# Mutating an antibody Fv against an AraC-like DNA-binding protein

The antibody covered a largely helical surface of an AraC-like DNA-binding protein from Roseimicrobium. Its light chain lay across the target's N-terminal segment and a neighboring patch of arginine, tyrosine and histidine, while its heavy chain reached the adjoining helices.

Target sequence: MSNRHPSQIPPAQRVAELIESSLENPPSLRALAQEVNMTPFQLSRLFRRYHGETIPGYIRRLRMARAASMLIKSNMMIGQISHAVGYQSLGAFVRGFTREIGKTPSVYRRETRANREKSGVLGLVAAWMHELCFPVMDVMKLCC

Starting Fv: VH: EVQLVESGGGLVQPGGSLRLSCAASGFNFLIYIMHWVRQAPGKGLEWVAAINAFNGNTYYADSVKGRFTISADTSKNTAYLQMNSLRAEDTAVYYCSRYSSSTGLAVWGQGTLVTVSS VL: DIQMTQSPSSLSASVGDRVTITCRASQDIEGYFAWYQQKPGKAPKLLIYSATNLQSGVPSRFSGSRSGTDFTLTISSLQPEDFATYYCQQLDDGRLTFGQGTKVEIK

This is the structural model for those sequences.
């Protein structure tokens, strides 16, 4: 459990944490501002000062980061990922992801996995030598 | 696994130039803010520069502004620090680090030594 | 610009001692504040983020607190591995500032 006391957390960090905890449906600017006892205008100025980006920009960045992670670490369909990060429309998600990341979600997944396979080839050979008798993974069942 | 590896350090004469690299693996650094922090021999930590590759914003310490340029190559998952007009006081170990608003500077490279000497 | 005044610059202590290190900000910090440990020849290690949150894997004898513009790192019972240099750090307007450092030495 965190040793954190909310009253001691700087306001900009508090707001970032609230956004992170509900990224698929974050609190409104008004609700965030109330949480830190500020006006929406004060909070917007503060957040830009400390994060270097607007609150909407921060939300977009975090959603894209989470989507990128889910694309690599899971086999979820692109539509499932878009919903999980808070998009109502798959089309809006795909356009936004492509604009910000530079590749479509499907291309990003395919190319990033291909690159990981290349960089992992020597590791797989070593693993085959050491885990020959434990068929937990498809790569390992040819060992031993 | 998440790793940062600095390279490009070495010996250079005053007024010279050097380019440092920070290669990231295990994460897409486009999504994080990357920082350079240096430490002169026997001295404390000094922040140098930052880049948010997602929105293109860059930030510099006053001591290096106009001489150093931070950049990123997203296709190589690598950040760079171009150092021009080097001075003896730029002699330091240069670290790169990944910044996250939820953890601060939790991931650091091993550092690369830059020596500026006649 | 926010200036960070870290004190003391060094201290000597024995294993088991309670150690307190303070950073004073020149104005309110409304963004980010952190504490780092550094041992010779190694990169810094994050201990505390957001002024009070213990980083994963850091022993519970470390704690951070804030009172106004004063930020405090406390080691409740100093261990042999805690002899190191400690730095505070803040973020303002996209720029980081480190304190001057506190070297904790064995008495």
């Amino acid at each position: 459990m965190s040793n954190r006391h909310p009253s001691q957390i700087p306001p900009a960090q508090r707001v970032a944490e609230l956004i992170e905890s509900s990224l698929e449906n974050p609190p409104s600017l008004r609700a965030l501002a109330q949480e830190v006892n500020m006006t929406p205008f004060q909070l917007s100025r503060l957040f830009r000062r400390y994060h270097g980006e607007t609150i909407p920009g921060y939300i977009r960045r975090l959603r894209m980061a989470r989507a990128a992670s889910m694309l690599i670490k899971s086999n979820m369909m692109i539509g499932q990922i878009s919903h999980a990060v808070g998009y109502q429309s798959l089309g809006a998600f795909v356009r936004g992801f492509t604009r910000e990341i530079g590749k479509t979600p499907s291309v990003y997944r395919r190319e990033t996995r291909a690159n990981r396979e290349k960089s992992g080839v020597l590791g797989l050979v070593a693993a085959w030598m050491h885990e020959l008798c434990f068929p937990v993974m498809d790569v390992m069942k040819l060992c031993c | 696994e998440v790793q940062l590896v600095e390279s490009g350090g070495g010996l250079v004469q005053p007024g010279g130039s050097l380019r440092l690299s920070c290669a990231a693996s295990g994460f897409n650094f486009l999504i994080y803010i990357m920082h350079w922090v240096r430490q002169a021999p026997g001295k404390g930590l000094e922040w140098v520069a930052a880049i948010n590759a997602f929105n293109g914003n860059t930030y510099y310490a006053d001591s290096v502004k106009g001489r150093f340029t931070i950049s990123a190559d997203t296709s190589k998952n690598t950040a760079y620090l171009q150092m021009n007009s080097l001075r003896a006081e730029d002699t330091a170990v240069y670290y790169c680090s990944r910044y996250s608003s939820s953890t601060g500077l939790a991931v650091w490279g091993q550092g690369t030594l830059v020596t500026v000497s006649s | 610009d926010i200036q960070m005044t870290q004190s003391p610059s060094s201290l000597s202590a024995s294993v088991g001692d309670r150690v307190t290190i303070t950073c004073r900000a020149s104005q309110d910090i409304e963004g980010y504040f952190a504490w780092y440990q550094q041992k010779p020849g190694k990169a810094p290690k994050l201990l505390i983020y957001s002024a009070t949150n213990l980083q994963s894997g850091v022993p519970s004898r470390f704690s951070g607190s804030r009172s106004g513009t004063d930020f405090t790192l406390t080691i409740s019972s100093l261990q042999p591995e805690d002899f190191a240099t400690y730095y505070c750090q803040q973020l303002d307007d996209g720029r980081l500032t480190f304190g001057q450092g506190t070297k904790v030495e064995i008495k």

All structures and all effects on binding were computed rather than measured. Residues are numbered sequentially along each chain, not by an antibody scheme. Each variant was made from the current lead, initially the starting Fv, and compared with it.

## Heavy-chain S101A with light-chain S50A/D93N

Heavy-chain S101 (CDR-H3) hydrogen-bonded to target Y58 and Q13. Light-chain S50 (CDR-L2) also bonded to Q13, and D93 (CDR-L3) paired backbones with target R49.

The predicted interface improved, and this variant became the current lead. The pose shifted and both serines' side-chain bonds disappeared, but A101 and N93 kept their backbone bonds and A50 still rested against Q13. The hydroxyls were apparently dispensable.

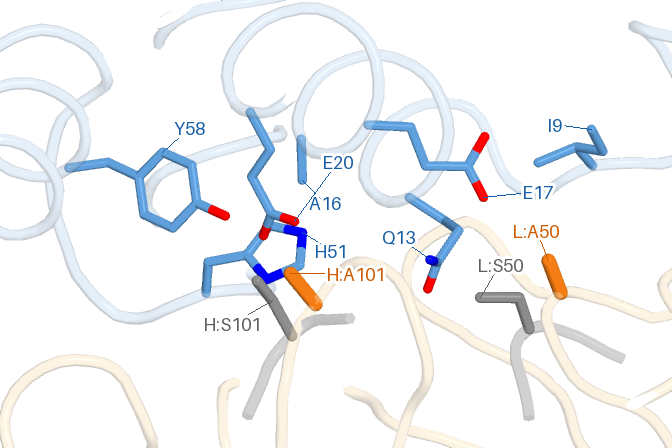
Heavy-chain S101A and light-chain S50A near target Q13 and Y58, with old side chains gray, new ones orange and target residues blue. Here and below, any dashes link polar atoms that lie close in one sampled model; the text follows the consensus of the predictions, so the two can differ.

## Light-chain N53S

N53, in CDR-L2, only grazed target R4 and E17.

In short, binding was predicted to weaken, so the lead stayed. Serine made no lasting contact, and heavy-chain S102 lost its bond to target E20. The local contacts offered little explanation.

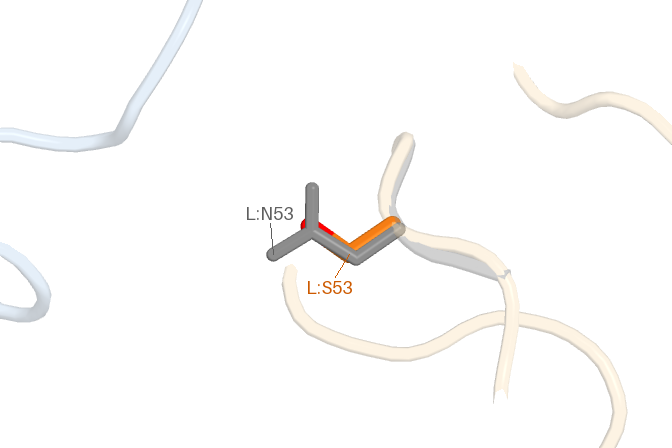
Light-chain N53S, with the old binder overlaid on the new pose and no target residue close enough to draw.

## Light-chain Y32T/A50S/G94K

Y32 (CDR-L1) and A50 both leaned on target Q13, while G94 (CDR-L3) brushed target R49 and Y50.

These mutations left predicted potency about the same and were not kept. T32 still touched Q13, S50 bonded to target Q13 and E17, and K94 lay against target R49 and G52. Losses elsewhere, including heavy-chain A101's bond to Q13, may have offset these gains.

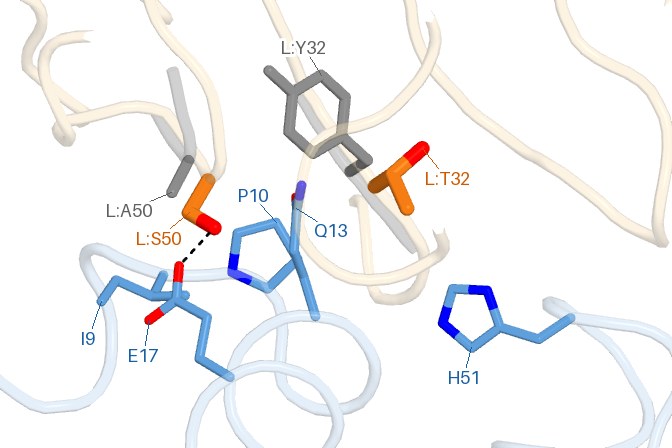
Light-chain A50S and Y32T beside target I9, Q13, E17 and H51.

## Heavy-chain I31Q/N55Y

I31 (CDR-H1) touched target A65 and bonded through its backbone to R61. N55 (CDR-H2) scarcely reached target G52 and E53.

Adopting both brought a predicted improvement in binding and a new lead. In a shifted pose, Q31 kept the backbone bond, while Y55 packed against target G57, R61 and E100 and hydrogen-bonded to R60 and the G57 backbone. Tyrosine's reach, broad ring and hydroxyl plausibly suited this site, though it was never tested alone.

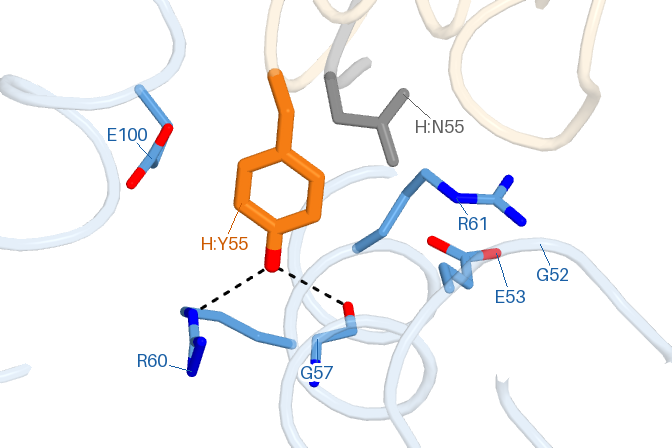
Heavy-chain N55Y among target G57, R60, R61 and E100.

## Heavy-chain Y32W/Y99S with light-chain I29L

Heavy-chain Y32 (CDR-H1) grazed target R61, and Y99 (CDR-H3) hydrogen-bonded to target H51. Light-chain I29 (CDR-L1) had no stable contact.

The modelled hold on the target became far looser, and the variant was dropped. The pose moved, and none of the new residues engaged the target consistently. Changing two aromatic side chains may have disturbed loop support.

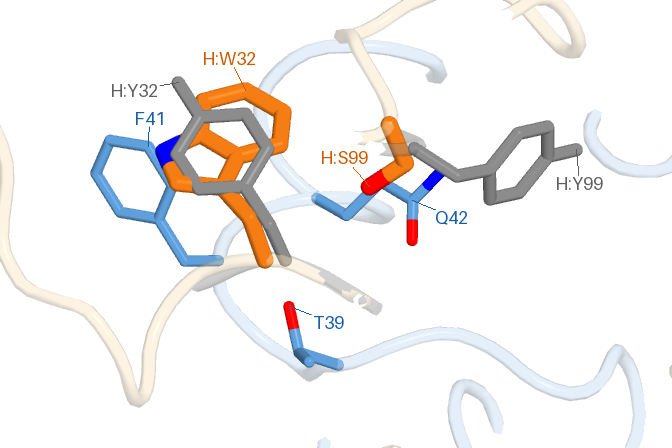
Heavy-chain Y32W and Y99S with target T39, F41 and Q42, the old binder overlaid on the new pose.

## Light-chain Y32L

In the current lead, Y32 lay against target Y50.

Against that lead, predicted binding came out better, and the mutation was kept. Leucine packed on target Q13 instead, and the shifted pose brought heavy-chain N28 onto target A65. A more compact nonpolar side chain probably let the Fv settle more closely.

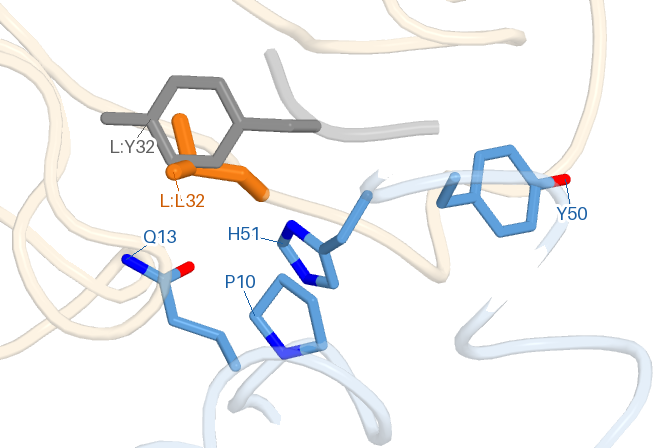
Light-chain Y32L near target Q13, Y50 and H51.

## Heavy-chain S102K

S102, in CDR-H3, touched target E17 and hydrogen-bonded to E20 and, through its backbone, Q13.

The predicted interface was about as good as before, so serine stayed. Lysine kept the Q13 and E17 contacts but lost the E20 bond. Despite the nearby glutamates, its positive charge formed no salt bridge.

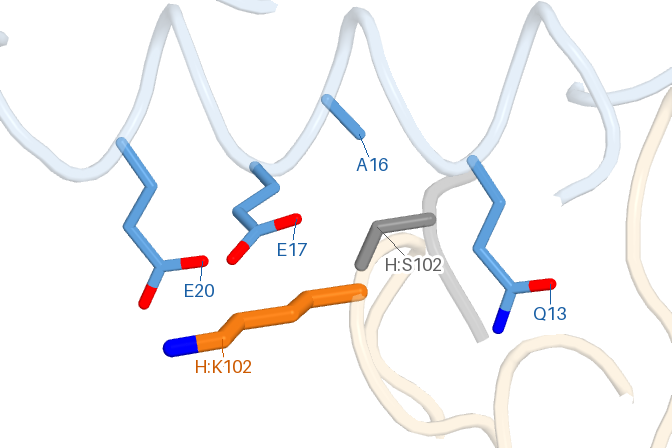
Heavy-chain S102K beside target Q13, E17 and E20.

## Light-chain I29H/E30Y/L32P

In CDR-L1, I29 brushed target P10 and P11, and L32 touched target Q13. E30 packed against target P11, L46 and Y50 and paired backbones with A12.

The upshot was better predicted binding, and all three were carried forward. H29 met target Y50, and P32 covered target Q13 and H51. Y30 kept glutamate's contacts and added a backbone bond to Y50. An aromatic ring likely suited this largely nonpolar patch, and proline may have stiffened the loop, but their contributions were not separated.

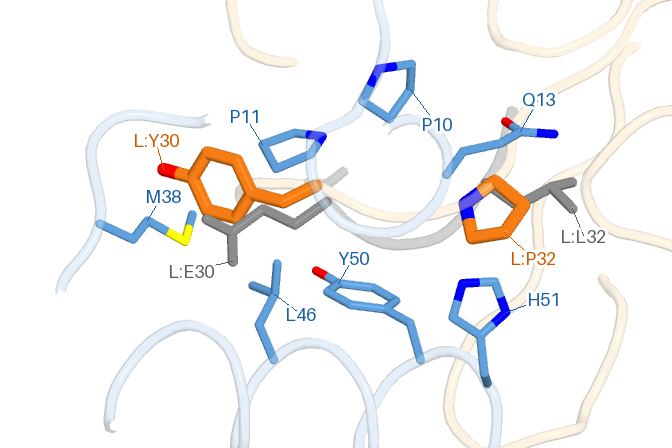
Light-chain E30Y and L32P against target P11, Q13, L46, Y50 and H51.

## Light-chain G31D

G31, in CDR-L1, skimmed target P10, A12, Q13 and Y50.

Aspartate made the Fv less potent in the prediction and was discarded. It gained no firm contact, while light-chain Y30 and F33 lost backbone bonds to target A12 and Q13. Glycine probably allowed a close approach that a side chain obstructed.

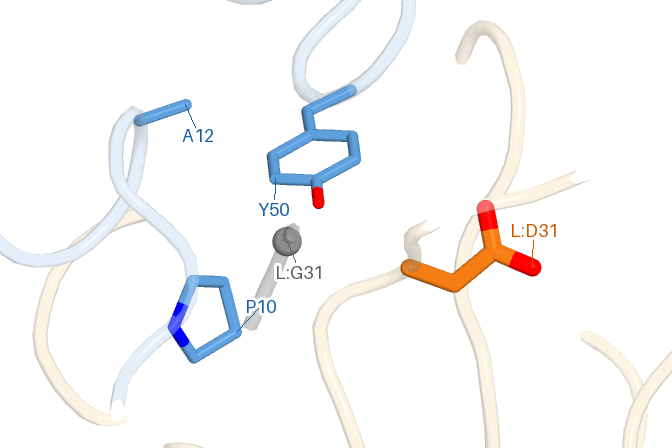
Light-chain G31D near target P10, A12 and Y50.

## Heavy-chain Q31L/I33A

In CDR-H1, Q31 touched target A65 and bonded through its backbone to R61, while I33 grazed target E53 and R61.

Taking on this pair meant a predicted loss of binding, so the lead stood. L31 added packing with target M64 and I101, but A33 lost touch, and heavy-chain N28 and Y55 lost bonds to target A65 and R60. The extra hydrophobic contact apparently could not compensate.

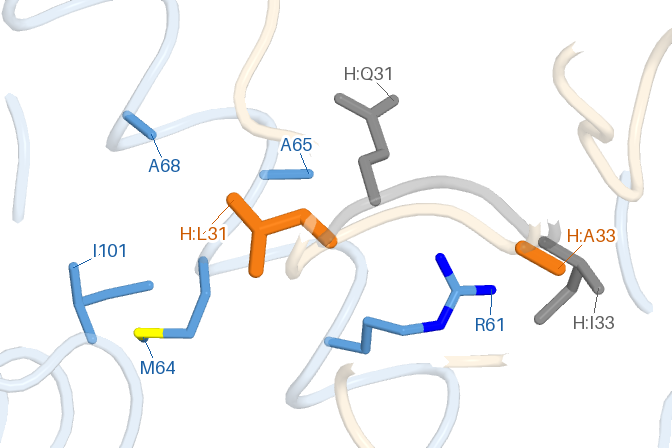
Heavy-chain Q31L and I33A with target R61, M64, A65 and I101, the old binder overlaid on the new pose.

## Light-chain Y30D/P32Y

Y30 packed against target P11, L46 and Y50 and made two backbone bonds, while P32 covered target Q13 and H51.

The computed grip loosened, and neither mutation was kept. The pose shifted, leaving D30 with only target L46 and Y32 with target Y50. Aspartate was probably too short and polar for this patch, and the bulky tyrosine may have compounded the loss.

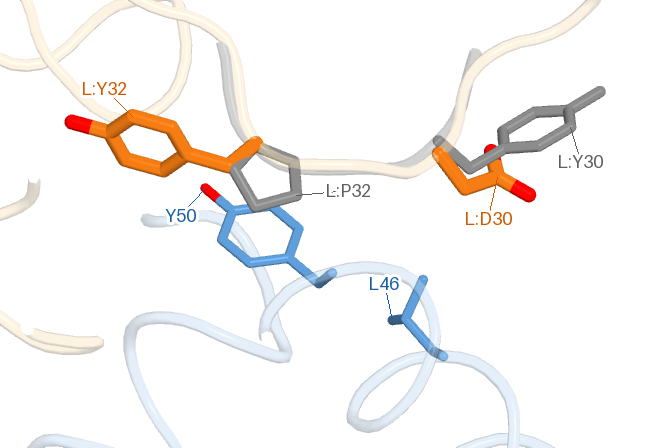
Light-chain Y30D and P32Y with target L46 and Y50, the old binder overlaid on the new pose.

## Heavy-chain N52D/S102H with light-chain D92I

Heavy-chain N52 (CDR-H2) brushed target E53 and R61, and S102 bonded to target E20. Light-chain D92 (CDR-L3) formed a salt bridge with target R49 and touched Y50.

Relative to the lead, predicted binding was far worse, and the variant was set aside. No reliable pose emerged, so new contacts could not be read. Isoleucine cannot form a salt bridge, but any of the three mutations could have contributed.

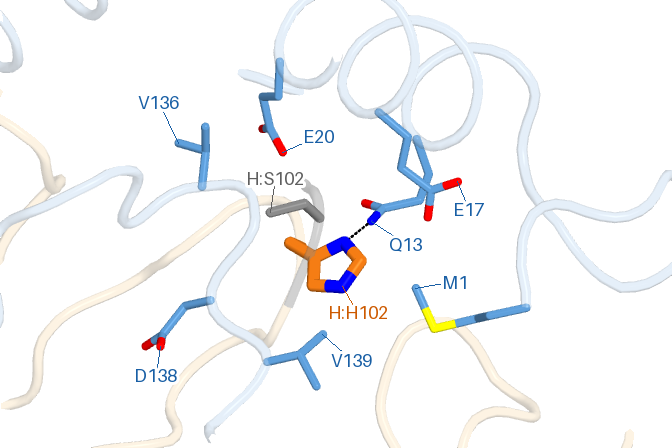
Heavy-chain S102H with target Q13, E17 and E20.

## Heavy-chain F54Y with light-chain G31Y

Heavy-chain F54 (CDR-H2) lay against target R61, M64 and E100. Light-chain G31 skimmed the surface around target A12.

The predicted interface worsened, leaving the lead unchanged. Y54 kept its packing and added target I101. Y31 met target Y50, but light-chain Y30 lost both backbone bonds. The echo of G31D suggested crowding at position 31, though F54Y could not be cleared.

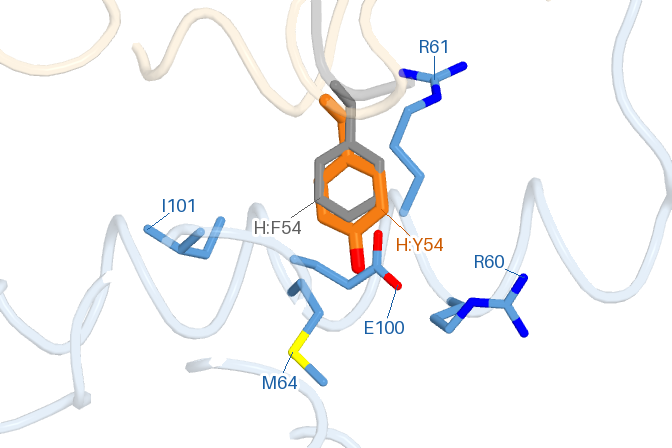
Heavy-chain F54Y among target R61, M64, E100 and I101.

## Light-chain P32G/D92I

P32 rested on target Q13 and H51, while D92 paired with target R49 and touched Y50.

Put briefly, binding was expected to weaken, and the pair was not adopted. G32 hardly reached Q13, and I92 kept the Y50 contact without the salt bridge. Lost packing, added flexibility and lost charge pairing were all plausible causes.

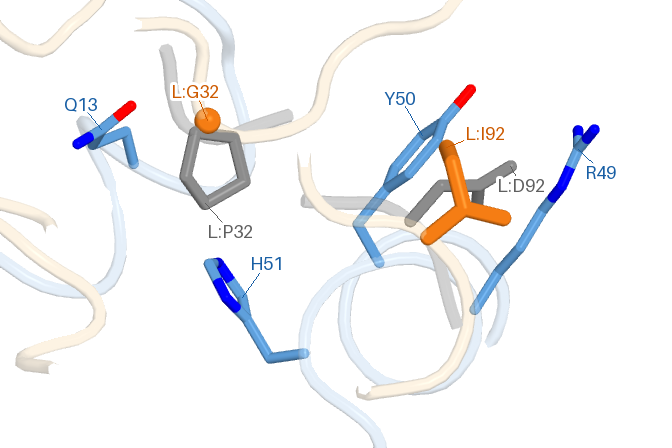
Light-chain P32G and D92I near target Q13, R49, Y50 and H51.

## The final design and what this target wants

The best design carried heavy-chain I31Q/N55Y/S101A and light-chain I29H/E30Y/Y32P/S50A/D93N. It was predicted to bind far better than the starting Fv, through a confidently modelled interface.

Final Fv: VH: EVQLVESGGGLVQPGGSLRLSCAASGFNFLQYIMHWVRQAPGKGLEWVAAINAFYGNTYYADSVKGRFTISADTSKNTAYLQMNSLRAEDTAVYYCSRYSASTGLAVWGQGTLVTVSS VL: DIQMTQSPSSLSASVGDRVTITCRASQDHYGPFAWYQQKPGKAPKLLIYAATNLQSGVPSRFSGSRSGTDFTLTISSLQPEDFATYYCQQLDNGRLTFGQGTKVEIK

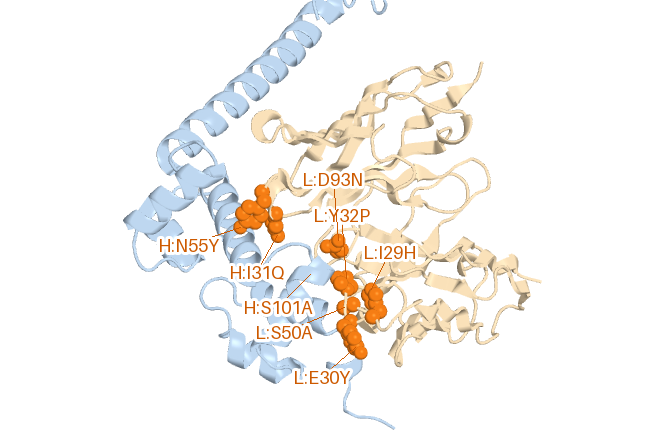
The final complex, with the target pale blue, the binder pale orange and side chains that differ from the start as orange spheres.

On the light chain, the predictions favored an aromatic residue at position 30 against target P11, L46 and Y50, glycine at 31, and leucine or proline at 32 against target Q13. They also favored keeping N53 and the acidic D92 opposite target R49, although D92 was never changed alone.

On the heavy chain, they favored aromatic F54 and Y55 around target R61, with Y55 also hydrogen-bonding to target G57 and R60. Alanine sufficed at heavy-chain 101 and light-chain 50, where the backbone bonded to target Q13.

The predictions argued against side chains at light-chain 31, against aspartate at 30 combined with tyrosine at 32, and against the set that replaced heavy-chain Y32 and Y99. Added charge or packing brought no predicted gain when existing hydrogen bonds were lost in exchange, except within the broader CDR rearrangements described above, so preserving the backbone fit appeared the safer course.